# Fitting a nanobody to a SnoaL-like protein

The target is a SnoaL-like domain-containing protein from Nitrososphaerota, and the sequence shown may be a single domain of it. Its site is largely helical, combining an aromatic patch with a polar loop and several charged side chains.

Target: MNQNIELVKKFYSLFGKQDRAFLELCDDNIEWTVMKNMPNGGTHTGKKAVFDGYFPKLFAKFAEFHVITDEFITADNRVIVFGTYKITSKSKKKFDAPFVHIYTIQDSKIAKFRQYSDTKEIQNAID

Starting nanobody: QVQLVESGGGSVQAGGSLRLSCAASGQTSLVAMYGWFRQAPGKEREGVAALNVLLGRTYYADSVKGRFTVSLDNAKNTVYLQMNSLKPEDTALYYCAAVNRFPPGVLPPSSYAYWGQGTQVTVSA

In silico complex, binder last:
């Protein structure tokens, strides 16, 4: 759905700017599932666990961690996003890891997120 | 609205350590940056340390780098400033501050919207 893609694009834009208004696009009980082999991987539930817990611990392991989106498609109430993580390690080495993000939209809010990526590349960037 | 209450100030001899606490309440989920500031008598308020909540990234004034550490306890909504190797020049009233958006500069006081009342730190020679 075009409106669901616009919501997800707005989320990436606000998140990338560290504009906390992105919280308004998320359900209070959002389920954020990242692959087991991500740093602190698994499912995080609720805005605080995700955005004040998981993400700061993830980002602190790298000098830079950028989410570059490539393609957006829809299927029912989901938005599937293909892209690349562009990572700079603390020792300044560059790594690219492909990702797929799957957003489930309910009541015009992001209710669930699921990630697939090359976690070996991501782990290799932690130094 | 965010309320900030500092504690942990006191008197210490040079070379000593103190840990300041800043308890945040209210709409704390909206806070993008926490900062620690200080103001000595007759001087302007200056940024000491800051923490970007989303990125987990910390920032320090050159005068305190390597001696001070800022951290956040998410469960307690409490920001800490660990101050080691204290010098008489660190004597000041220390303030906790917060803002809901990542500012263009992280150490200027003008970047922050919410402020605590301050806690006194006195370092004797």
């Amino acid at each position: 759905m075009n409106q669901n893609i616009e919501l997800v694009k707005k989320f990436y834009s606000l998140f990338g700017k560290q504009d906390r208004a992105f919280l308004e696009l998320c359900d209070d009980n959002i389920e954020w599932t990242v692959m087991k082999n991500m740093p602190n991987g698994g499912t995080h539930t609720g805005k605080k666990a995700v955005f004040d817990g998981y993400f700061p611990k993830l980002f602190a392991k790298f000098a830079e961690f950028h989410v570059i989106t490539d393609e957006f498609i829809t299927a029912d109430n989901r938005v599937i996003v293909f892209g690349t993580y562009k990572i700079t390690s603390k020792s300044k080495k560059k790594f690219d890891a492909p990702f797929v993000h799957i957003y489930t939209i309910q009541d015009s809010k992001i209710a669930k997120f699921r990630q697939y990526s090359d976690t070996k590349e991501i782990q290799n960037a932690i130094d | 609205q965010v309320q900030l209450v500092e504690s942990g100030g006191g008197s210490v001899q040079a070379g000593g350590s103190l840990r300041l606490s800043c308890a945040a309440s209210g709409q704390t989920s909206l806070v993008a940056m926490y900062g620690w500031f200080r103001q000595a008598p007759g001087k302007e308020r200056e940024g000491v340390a800051a923490l970007n909540v989303l990125l987990g990234r910390t920032y320090y004034a050159d005068s305190v780098k390597g001696r001070f550490t800022v951290s956040l306890d998410n469960a307690k909504n409490t920001v800490y400033l660990q101050m080691n190797s204290l010098k008489p020049e660190d004597t000041a009233l220390y303030y906790c501050a917060a803002v809901n958006r990542f500012p263009p500069g992280v150490l200027p006081p003008s970047s922050y919207a919410y402020w605590g009342q301050g806690t006194q730190v006195t370092v004797s020679a």

Both chains are numbered sequentially, without antibody numbering conventions. All structures and binding outcomes here are computational estimates, and none has been measured.

At the start, the binder's CDR1 meets target R20, its CDR2 lies against the aromatic patch, and its CDR3 reaches target D19. Its framework touches target K48 and D52. Each step alters the best design so far, called the parent sequence, and is compared with it.

## 1. Position 55

Is predicted binding tighter or looser after substituting L to F at position 55?

Result: Looser. Binder L55, in CDR2, rests against target Q18 and F59, whereas the variant has no reliable modelled pose. A broad, rigid ring may fit this spot less easily than leucine. The parent sequence stays.

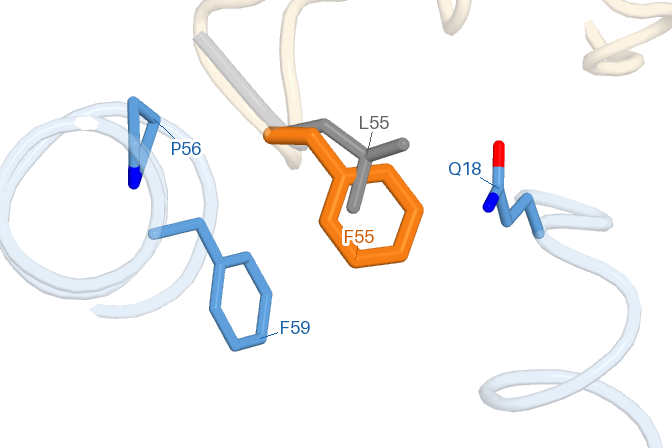
L to F at binder position 55, with the old side chain in gray, the new one in orange and target Q18, P56 and F59 in blue. Here and below, any dashes link polar atoms that lie close in one sampled model; the description keeps to bonds found in a majority of the models.

## 2. Positions 55, 100, 102 and 113

Do L to R at position 55, N to K at 100, F to K at 102 and A to D at 113 together make the binder less effective?

Result: Yes, it is predicted to be less effective. In the parent sequence, L55 leans on target Q18 and F59. In CDR3, N100 grazes target R20, F102 brushes target K17 and Q18, and A113 has no lasting contact. The variant's placement is uncertain, and no single substitution can be blamed. None is kept.

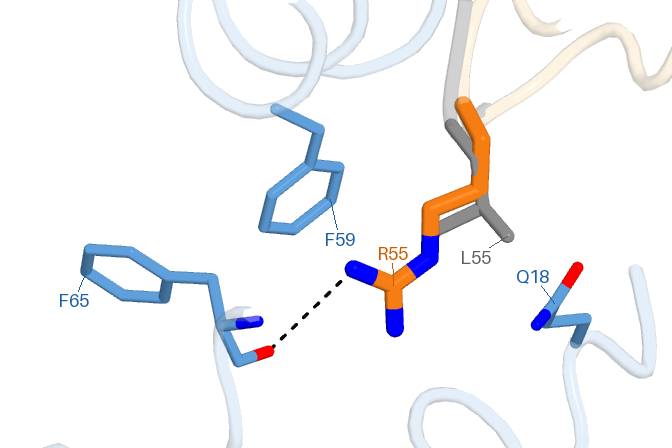
L to R at binder position 55, with target Q18, F59 and F65.

## 3. Position 54

Would L to F at position 54 be worth keeping?

Result: No, predicted binding declines. Binder L54, in CDR2, nestles among target F15, Q18, F22, F55 and F59. Phenylalanine might seem a natural partner for those rings, but no convincing pose emerges, perhaps because the space suits leucine's shape more closely.

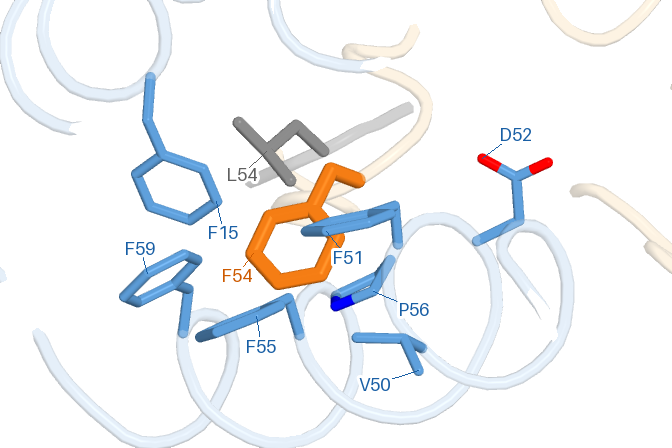
L to F at binder position 54, overlaid on the earlier pose with target F15, F51, F55 and F59.

## 4. Position 101

Does R to K at position 101 strengthen the binder's hold?

Result: Yes, it strengthens predicted binding. Binder R101, in CDR3, forms a salt bridge with target D19. Lysine preserves that bridge and also packs against D19, suggesting that its slimmer chain settles closer while supplying the same charge. This variant becomes the parent sequence.

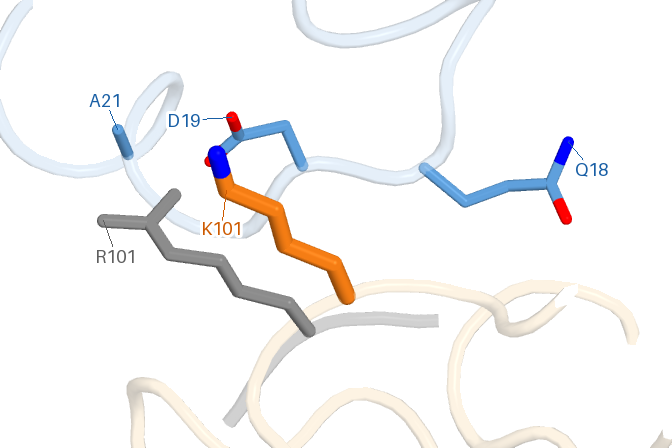
R to K at binder position 101, with target Q18, D19 and A21.

## 5. Position 55

Would you expect L to R at position 55, on its own, to loosen the hold?

Result: Yes, the predicted hold is far looser. Leucine's packing against target Q18 and F59 gives way to a complex that cannot be modelled with confidence. A long, charged side chain may be hard to accommodate here in this parent sequence, which is retained.

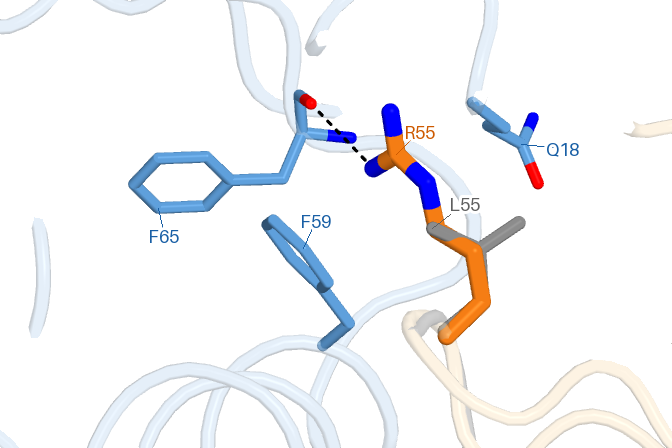
L to R at binder position 55, beside target Q18, F59 and F65.

## 6. Position 102

Is F to K at position 102 harmful or helpful to the complex?

Result: Helpful, by prediction. Binder F102 packs against target Q18. Lysine does too, and adds a hydrogen bond between the two backbones, so the benefit may come from how CDR3 sits. Elsewhere, binder L54 gains contact with target F51, while binder K101 loses its salt bridge to target D19. The substitution is carried forward.

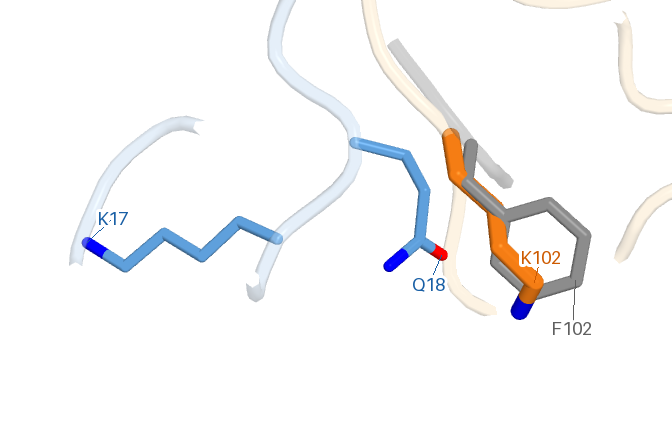
F to K at binder position 102, with target K17 and Q18.

## 7. Position 55

With K102 in place, is modelled binding tighter or looser after L to R at position 55?

Result: Much looser. Arginine keeps leucine's contact with target F59 and hydrogen-bonds to the backbone of target F65, but no longer packs on target Q18. Binder N52 picks up a hydrogen bond to Q18. However, binder L54 loses target F22 and F51, and binder R57 loses its bond to the target's F62 backbone. The new bonds apparently fail to repay the disturbance to CDR2, and the parent sequence stays.

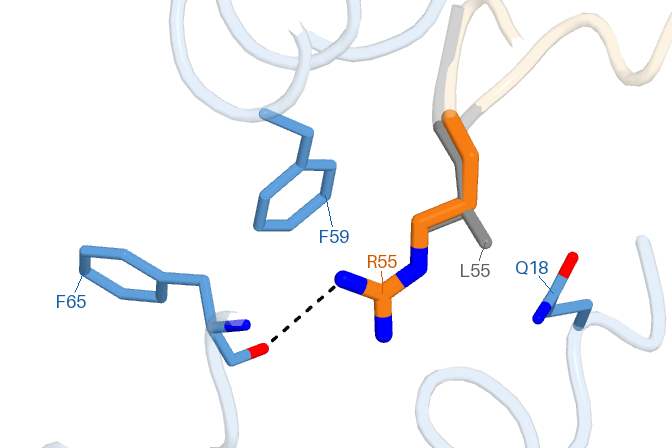
L to R at binder position 55, near target Q18, F59 and F65.

## 8. Position 52

Does N to S at position 52 make the binder less effective?

Result: No, it is predicted to be more effective. Binder N52, in CDR2, only skims target Q18, while serine forms a hydrogen bond with it. The shorter side chain probably places its hydroxyl at a suitable distance. The gain comes even though binder L54 loses target F51 and binder R57 loses its bond to the target's F62 backbone. S52 joins the parent sequence.

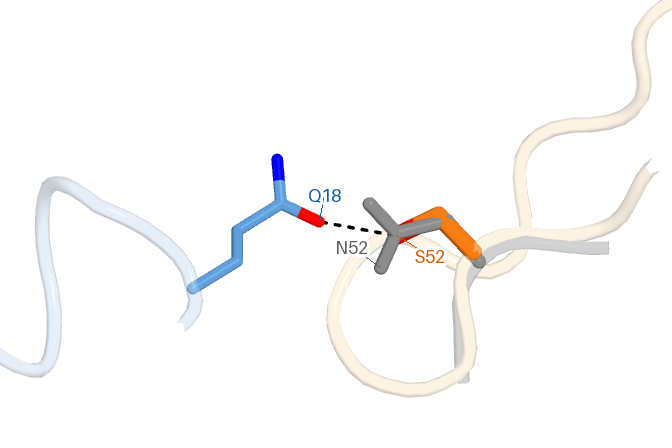
N to S at binder position 52, with target Q18.

## 9. Position 55

Would L to I at position 55 be worth adopting?

Result: Not especially; predicted binding barely changes. Isoleucine touches target Q18 and F59 just as leucine does, although neighboring binder L54 loses contact with F59. Similar size and hydrophobicity seem enough to do the same job. Leucine remains.

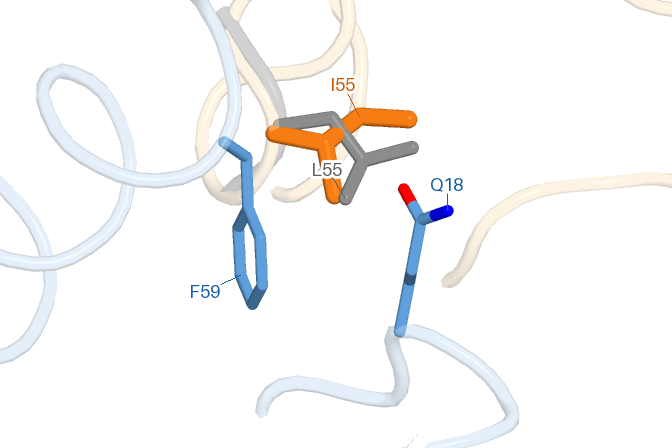
L to I at binder position 55, with target Q18 and F59.

## 10. Position 54

Does L to G at position 54 strengthen the hold?

Result: No, predicted binding becomes far weaker. Leucine packs against target F15, F22, F55 and F59, but glycine has no side chain and makes only glancing contacts. Binder S52 also loses its hydrogen bond to target Q18, and binder K102 its packing there. Binder R57 gains bonds to the backbone of target F59 and F62, which seem a poor replacement for buried hydrophobic surface. The substitution is dropped.

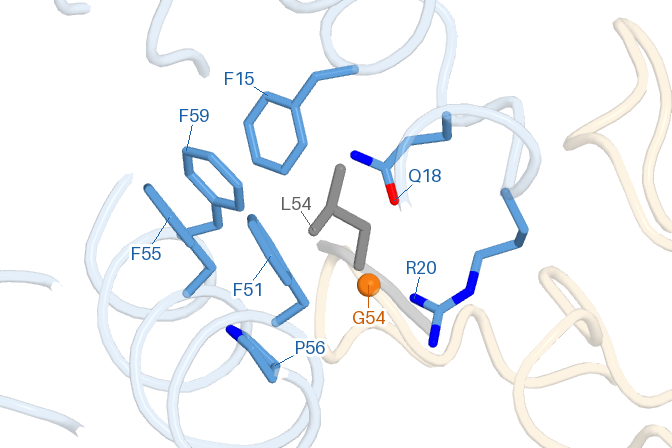
L to G at binder position 54, among target F15, F51, F55 and F59.

## 11. Position 31

Would you expect V to E at position 31 to loosen the hold?

Result: Yes, the predicted hold loosens greatly. Binder V31, in CDR1, makes only faint contact with target R20. Glutamate could in principle pair with that arginine, yet the variant finds no dependable pose. So light a contact does not explain the loss, though a charge close to target F15 and D19 may be unwelcome. Valine stays.

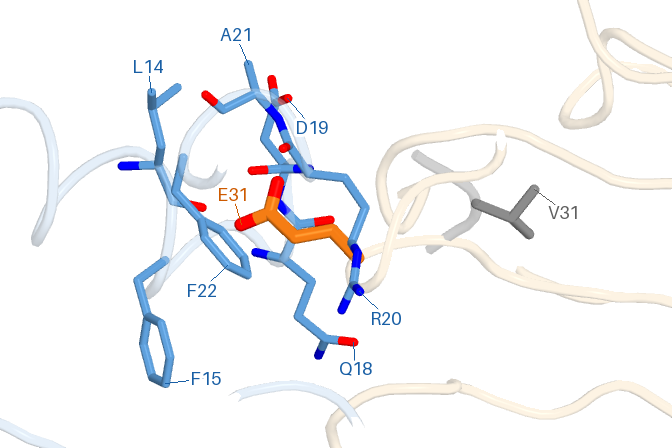
V to E at binder position 31, overlaid on the earlier pose with target F15, D19, R20 and F22.

## 12. Position 56

Is G to A at position 56 harmful or helpful?

Result: The prediction is that it helps. Binder G56, in CDR2, hardly reaches target P56, whereas alanine packs against it. Binder R57 also regains its bond to the target's F62 backbone. The added methyl group plausibly fills a small gap beside the proline ring and may steady the loop. A56 is carried forward.

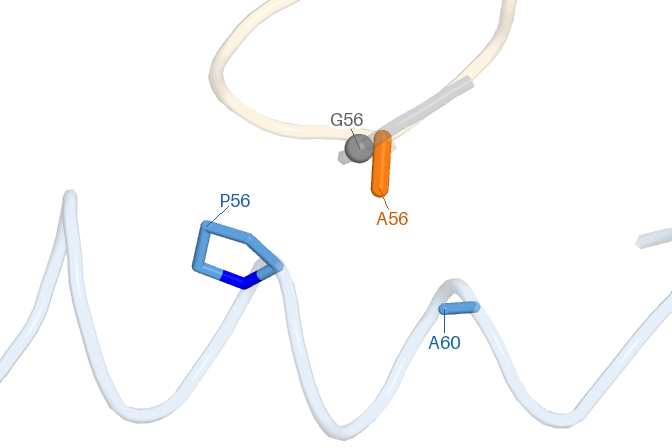
G to A at binder position 56, with target P56 and A60.

## 13. Position 54

Is predicted binding tighter or looser after L to D at position 54?

Result: Far looser. Leucine here lies against target F15, F55 and F59, and with aspartate no trustworthy pose is found. Burying a carboxylate among nonpolar rings would strip away its water without offering a partner charge, a likely reason for the decline. The parent sequence is unchanged.

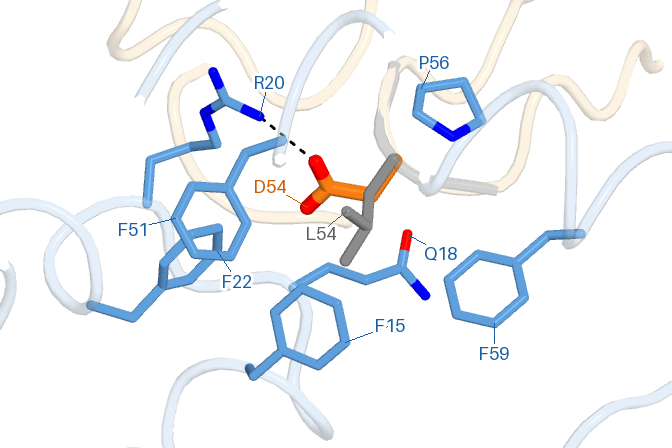
D in place of L at binder position 54, with target F15, F22, F51 and F59.

## 14. Position 55

Does L to V at position 55 make the binder less effective?

Result: No, it is predicted to be about equally effective. Valine retains the contacts with target Q18 and F59, while binder L54 trades target F59 for F22. This position appears to tolerate a smaller aliphatic side chain, but with no clear gain, leucine stays.

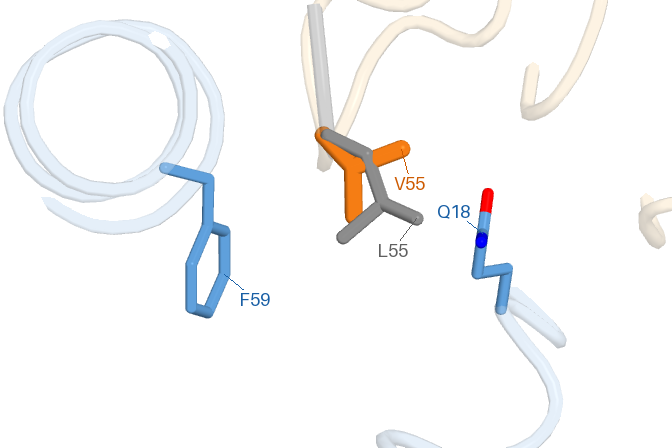
L to V at binder position 55, with target Q18 and F59.

## 15. Position 102

Would K to T at position 102 be worth keeping?

Result: No, predicted binding falls sharply. Threonine still packs against target Q18, but the backbone hydrogen bond seen with lysine disappears. Phenylalanine also lacked that bond, so a flexible, unbranched side chain may help the loop line up. Lysine is retained.

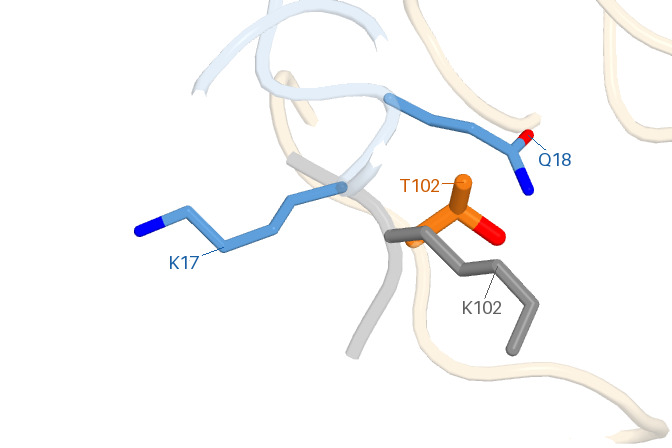
K to T at binder position 102, with target K17 and Q18.

## 16. Positions 30, 55, 57 and 108

Do L to F at position 30, L to R at 55, R to K at 57 and P to E at 108 together strengthen the hold?

Result: Yes, predicted binding strengthens. In CDR1, L30 only grazes target R20 and L23, while F30 packs against both and against target E24. Binder R55 keeps leucine's contacts with target Q18 and F59 and adds a hydrogen bond to the target's F65 backbone. Binder L54 regains target F22. Binder K57 gives up arginine's bonds to the backbone of target F62 and A63, and position 108, in CDR3, has no steady contact before or after.

Arginine at 55 fared badly in earlier steps, so its effect seems to depend on its surroundings. The larger ring at 30 may also add useful surface, but no substitution can be credited individually. All four are carried forward.

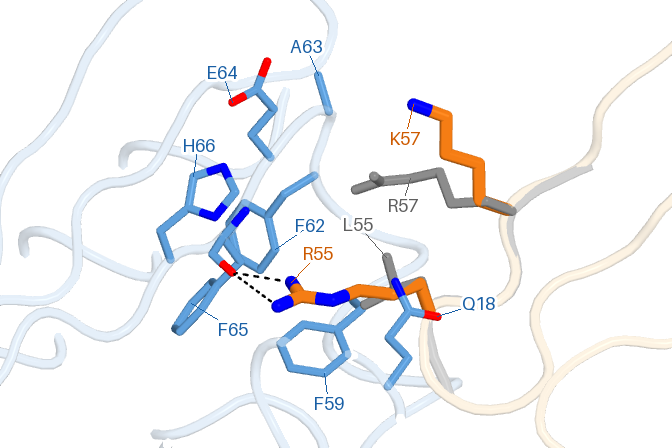
L to R at binder position 55 and R to K at 57, with target Q18, F59, F62, A63 and F65.

## 17. Position 54

Would you expect L to W at position 54 to loosen the hold?

Result: Yes, predicted binding is much weaker. Leucine fits against target F15, F22, F55 and F59, while tryptophan leaves the complex without a credible pose. Its double ring is probably too bulky for the space. The parent sequence stays.

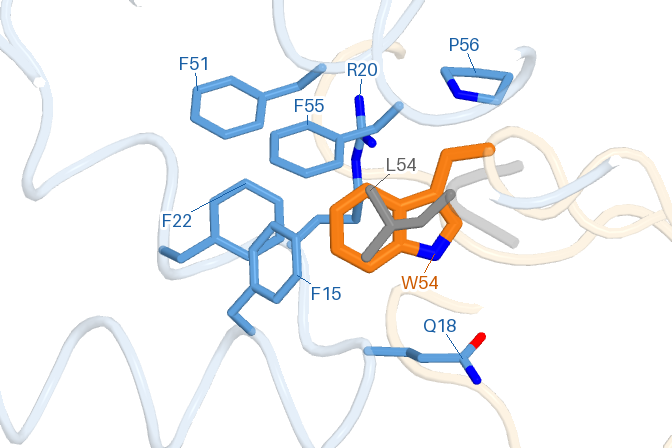
L to W at binder position 54, among target F15, F22, F51 and F55.

## The final design

The best design comes from step 16 and includes the substitutions kept in steps 4, 6, 8 and 12. Its interface is modelled with confidence, and its predicted binding is far better than the starting nanobody's.

Final nanobody: QVQLVESGGGSVQAGGSLRLSCAASGQTSFVAMYGWFRQAPGKEREGVAALSVLRAKTYYADSVKGRFTVSLDNAKNTVYLQMNSLKPEDTALYYCAAVNKKPPGVLEPSSYAYWGQGTQVTVSA

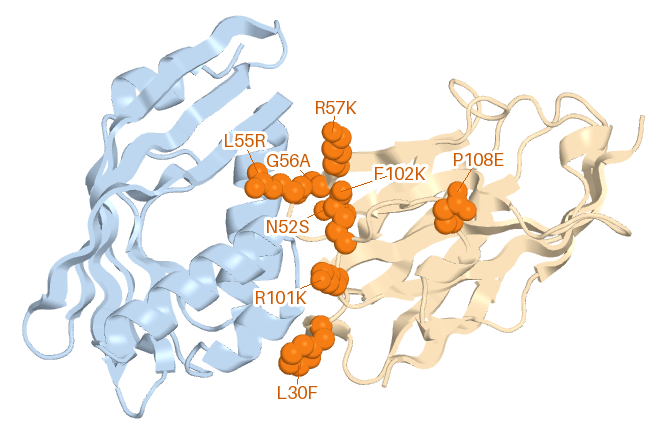
The final complex, with the target in pale blue, the binder in pale orange and side chains that differ from the start as orange spheres.

## What does this target want from a binder?

The predictions favor leucine at binder position 54, seated among target F15, F22, F55 and F59. Aromatic rings, glycine and aspartate all do worse there. Next door, position 55 accepts leucine, isoleucine or valine against target Q18 and F59. Phenylalanine is disfavored, and arginine appears in an improved design only alongside F30, K57 and E108. At position 56, a small alanine suits target P56.

Around the target's polar loop, the predictions favor serine at binder position 52 for a hydrogen bond to target Q18, lysine at 101 against target D19, and lysine at 102 with its backbone bonded to Q18. Target R20 is met by binder S29, F30, A32 and N100, and framework N74 contacts target K48 and D52, although the individual value of these contacts is untested. Threonine at binder position 102 and glutamate at 31 are best avoided, since each sharply lowers predicted binding.